Side-chain changes in a minibinder against GrpE

Target, bacterial protein GrpE: MQPQKKQDDGKSKKQPEDSKCQQELSAVTKELERLKEMAGRAQADLQNAKGRMEKEVQELRAYAVEGMVRRLLPTADNFQRAFAHLPEELKNHDWVKGLQAMEQAFIKELSDVGLQQIASLGKPVNPAYHEVLQAGPGEKDVITEVFEEGYLLREKVLRPAKVKVGDGTENAH

Starting minibinder: MSEEKKEELIEILMEILMDLEEGYEISREIFEEYKKDGPDDDDDDDDIIYILYSIFKHMIPSLIILIKELEKL

All structures and effects on binding described here are computed predictions, not measurements.

Trial 1. The binder change M1V is predicted to be neutral. M1 lies against P87, E89 and L90 of the target, whereas the shorter valine reaches only L90. The extra reach of this terminal residue seems to be worth little, and the starting design remains the reference, the best design so far.

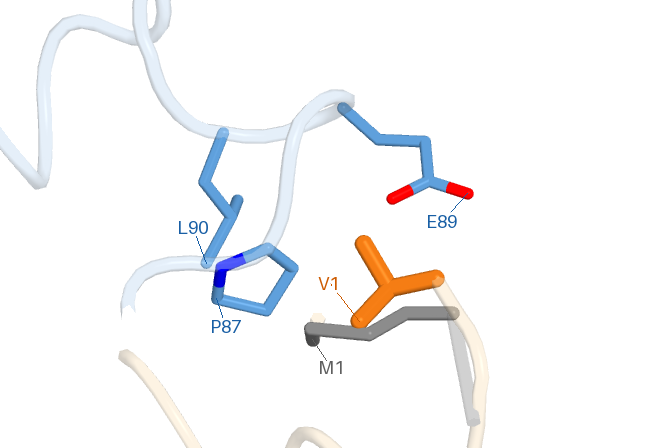
M1V, with the old side chain in gray, the new one in orange, and target residues P87, E89 and L90 in blue. Throughout, dashed lines are the polar contacts of just the one model drawn; a bond that most other predictions lack is treated as absent in the text.

Trial 2. With L66K, in its second helix, the binder is predicted to bind more tightly. Leucine touches target W95, G98, L99 and M102 and makes a backbone hydrogen bond to W95. Lysine keeps all but the G98 contact and adds a hydrogen bond to the W95 backbone. Its methylene chain can plausibly stand in for leucine, but contacts also shift elsewhere, so the source of the gain is uncertain. This design becomes the reference.

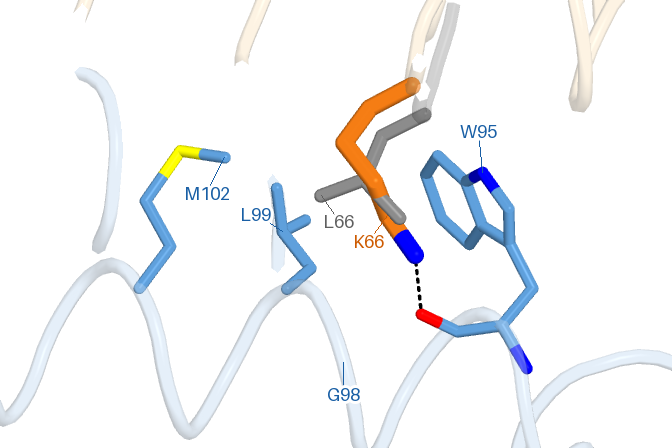
L66K with target residues W95, G98, L99 and M102.

Trial 3. G38N, in the loop between the binder's helices, reduces predicted binding. Neither residue has a lasting contact with the target, and binder D45 gains a salt bridge to target R61, so the contacts do not explain the loss. The loop may prefer the backbone freedom of glycine, which is retained.

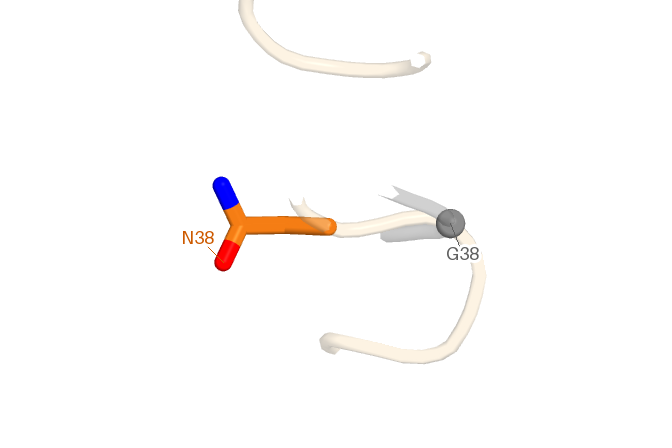
G38N, with no target residue near enough to be drawn.

Trial 4. Predicted binding is unchanged by D37W, at the end of the binder's first helix. Neither aspartate nor tryptophan engages the target steadily, so the large ring presumably finds no surface to cover. The change is not kept.

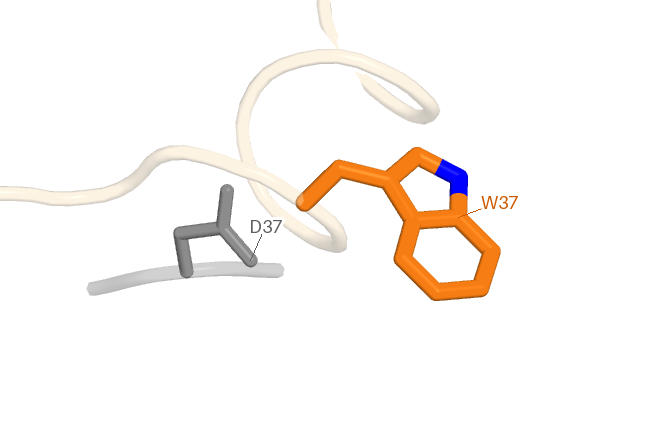
D37W, with the old binder superposed on the new pose and no target residue within drawing range.

Trial 5. L52F, in the second helix, is predicted to be deleterious. L52 sits in a hydrophobic patch formed by target V65, M68, V69 and V113, whereas phenylalanine holds no stable contact. Salt bridges from binder D43 and D45 also disappear. The rigid ring probably cannot fit the space that leucine fills, and leucine stays.

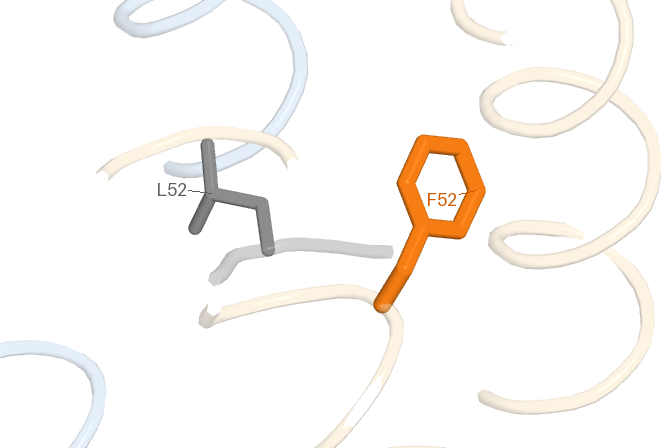
L52F, with the old binder overlaid on the new pose and no target residue close enough to show.

Trial 6. The I12H variant is predicted to bind far more weakly. From the first helix, I12 nestles among target N78, R81, A82 and H85. Histidine retains only A82, and the neighboring salt bridge from binder E15 to target R81 is lost. Although much of this site is polar, its carbon atoms appear to form a surface better matched by a branched aliphatic side chain. The reference stands.

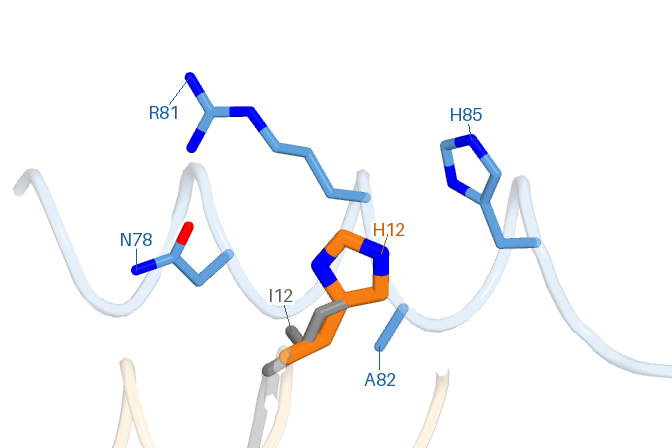
I12H with target residues N78, R81, A82 and H85.

Trial 7. M1H leaves predicted binding about the same. In the current reference M1 only grazes target E89, and histidine makes no persistent contact. As with valine, the result suggests that the binder's first residue contributes little, and the change is set aside.

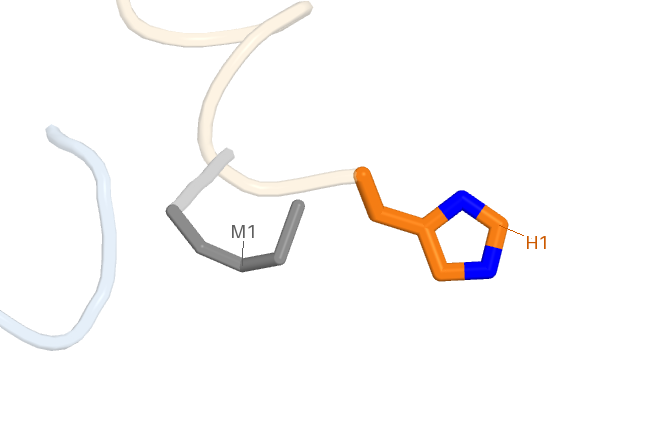
M1H, with the old binder superposed on the new pose and no target residue near enough to appear.

Trial 8. D37L is predicted to be neutral. Leucine reaches target V57, where aspartate has no steady partner. A hydrophobic contact at the rim of the interface may bury too little surface to matter, and D37 remains.

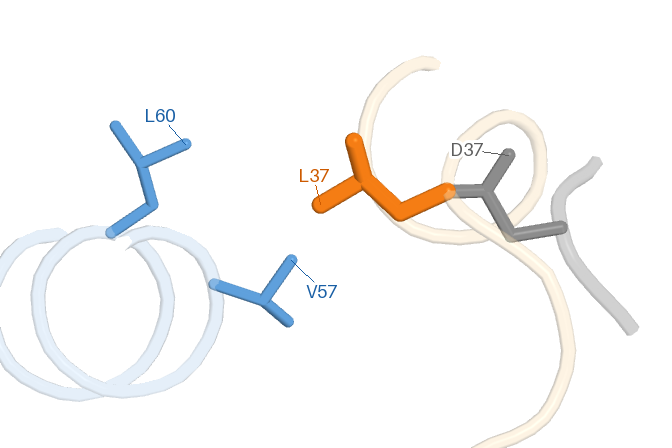
D37L with target residues V57 and L60, the old binder overlaid on the new pose.

Trial 9. L20F, in the first helix, is inferior by the score. Leucine just brushes target L72 and T75, while phenylalanine presses against T75, F79 and F106. Meanwhile binder L52, I55 and M59 lose their contacts with target V65, L72 and F79, respectively. The ring seems to win its place at the expense of the second helix, and the change is dropped.

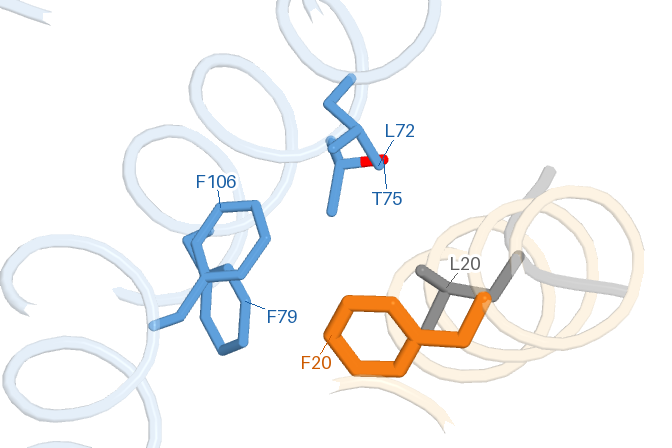
L20F with target residues L72, T75, F79 and F106.

Trial 10. Predicted binding is greatly reduced by L70E, near the end of the second helix. Leucine rests on target W95, but glutamate only skims L90, H93 and W95. The binder shifts its pose, and its K5, I12 and L13 part from target P87, H85 and W95, respectively. A likely reason is that a carboxylate is costly to strip of water beside an aromatic face. L70 is retained.

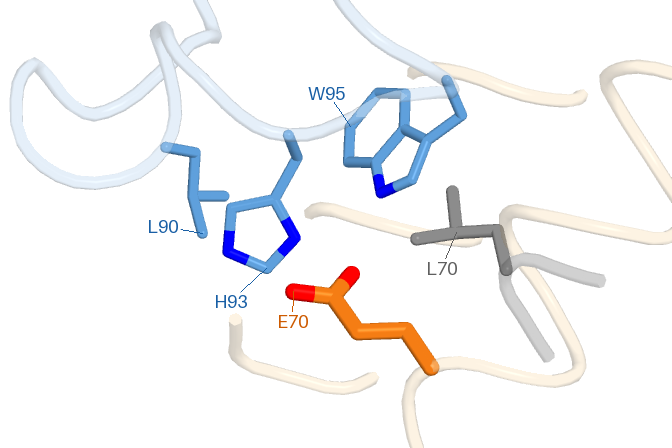
L70E with target residues L90, H93 and W95, the old binder superposed on the new pose.

Trial 11. The loop change D43E is predicted to be neutral. Glutamate loses the salt bridge that aspartate makes to target R61, and the bridges from binder D45 to target R154 and from binder D46 to R61 go as well. These ion pairs apparently add little, as is common where water competes for the charges. The reference is unchanged.

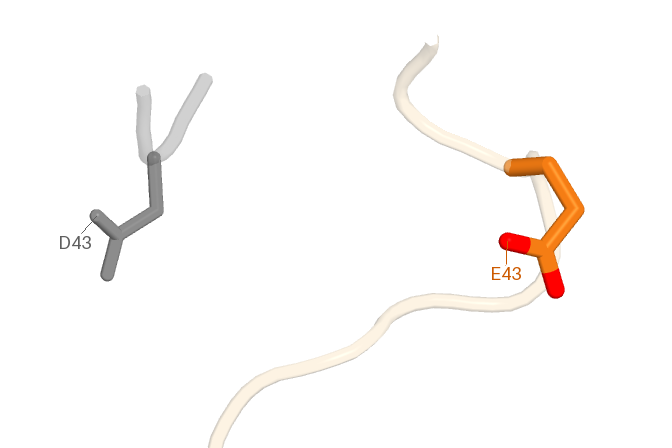
D43E, with the old binder overlaid on the new pose and no target residue within drawing range.

Trial 12. With I12Y, the design is predicted to bind more weakly. Tyrosine preserves the contacts with target R81, A82 and H85 and adds a hydrogen bond to H85, but loses N78. Keeping more of the site may be why it costs less than histidine, yet neither ring seems to reproduce the fit of isoleucine, which stays.

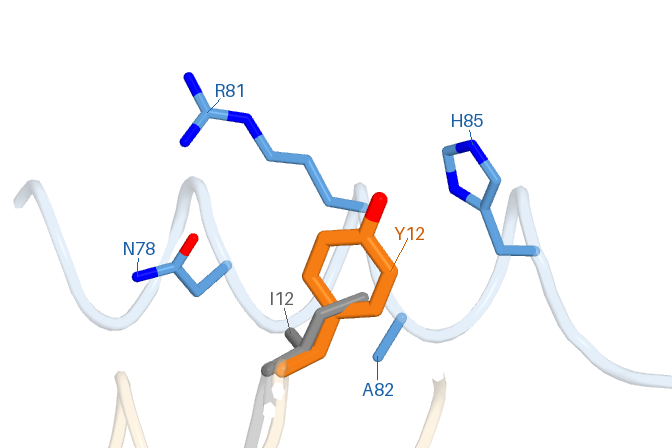
I12Y with target residues N78, R81, A82 and H85.

Trial 13. I16M, in the first helix, is predicted to be beneficial. Both side chains meet target T75, N78 and F79, so a change of partners does not explain the gain, though flexible, unbranched methionine may follow this surface more closely. Elsewhere, binder Y34 gains a hydrogen bond to the backbone of target L60, binder L63 replaces K66 against target M102, and binder L13 leaves target L99. The design, now carrying L66K and I16M, becomes the reference.

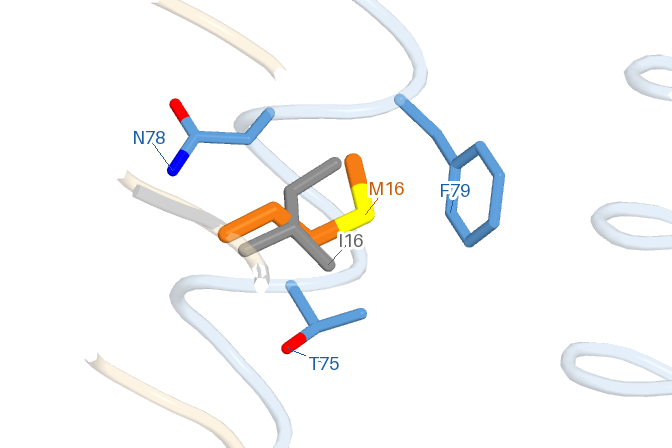
I16M with target residues T75, N78 and F79.

Trial 14. The charge reversal K66E leaves predicted binding unchanged. Lysine lies along target W95 and L99, while glutamate leans on M102. The binder's backbone hydrogen bond to W95 persists, and glutamate forms its own hydrogen bond to that residue. Positive charge therefore seems unnecessary here, although the reference keeps K66.

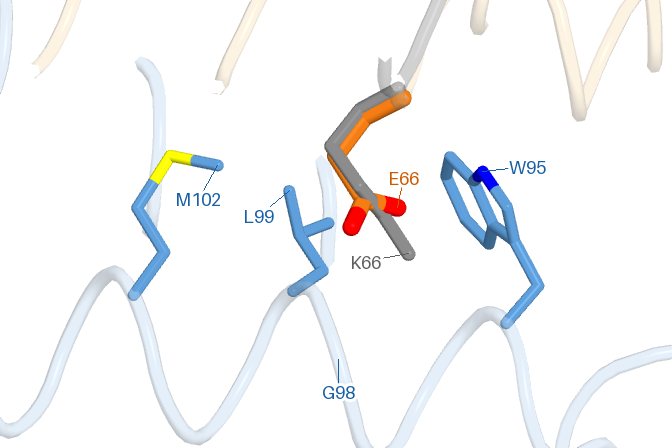
K66E with target residues W95, G98, L99 and M102.

Trial 15. L70M is equivalent by the score. Methionine covers target W95 as leucine does. Set beside the glutamate result, this suggests that the position needs a nonpolar side chain more than an exact shape. The change is not carried forward.

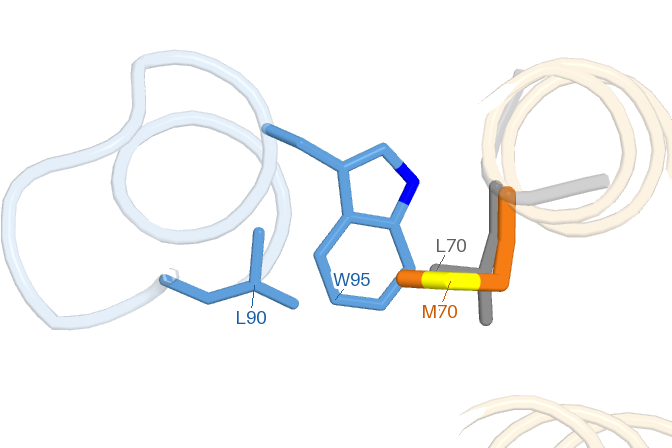
L70M with target residues L90 and W95.

Trial 16. The reversion K66L is predicted to be neutral. Leucine gives up lysine's hydrogen bond to the backbone of target W95, keeps the contacts with W95 and L99, and regains G98 and M102. The advantage of lysine in trial 2 does not reappear with binder M16 present, so it may depend on context or be less robust than that trial suggests. K66 stays.

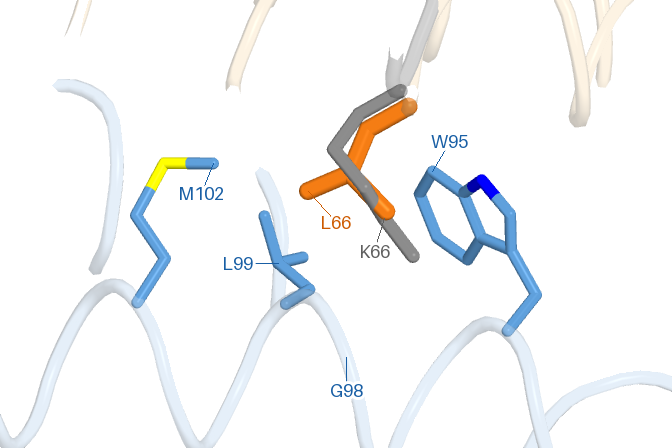
K66L with target residues W95, G98, L99 and M102.

The best design overall carries L66K and I16M. It is far superior to the starting design by the score, and its interface is predicted with confidence.

Final sequence: MSEEKKEELIEILMEMLMDLEEGYEISREIFEEYKKDGPDDDDDDDDIIYILYSIFKHMIPSLIIKIKELEKL

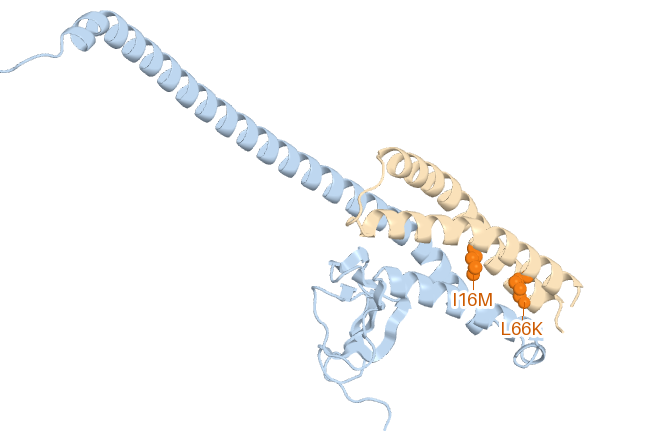
The final complex, with the target in pale blue, the binder in pale orange, and the changed side chains M16 and K66 as orange spheres.

The predictions favor a binder whose two helices lay well-fitted, mostly aliphatic side chains along GrpE. On the first helix, position 12 does best with isoleucine against target N78, R81, A82 and H85, and position 16 with methionine against target T75, N78 and F79. On the second, position 52 prefers leucine in the target patch of V65, M68, V69 and V113, and position 70 takes leucine or methionine over target W95. Binder I55, F56 and M59 line the hydrophobic surface in between, although no trial tests them. Position 66 keeps its backbone hydrogen bond to target W95 and, alongside M16, accepts lysine, glutamate or leucine.

The predictions disfavor the aromatic rings tried at binder positions 12, 20 and 52, a negative charge at 70, and asparagine in place of the loop glycine at 38. They are largely indifferent to the changes tried at positions 1, 37 and 43, which suggests that fit within the interface matters more than extra contacts or salt bridges at its edges.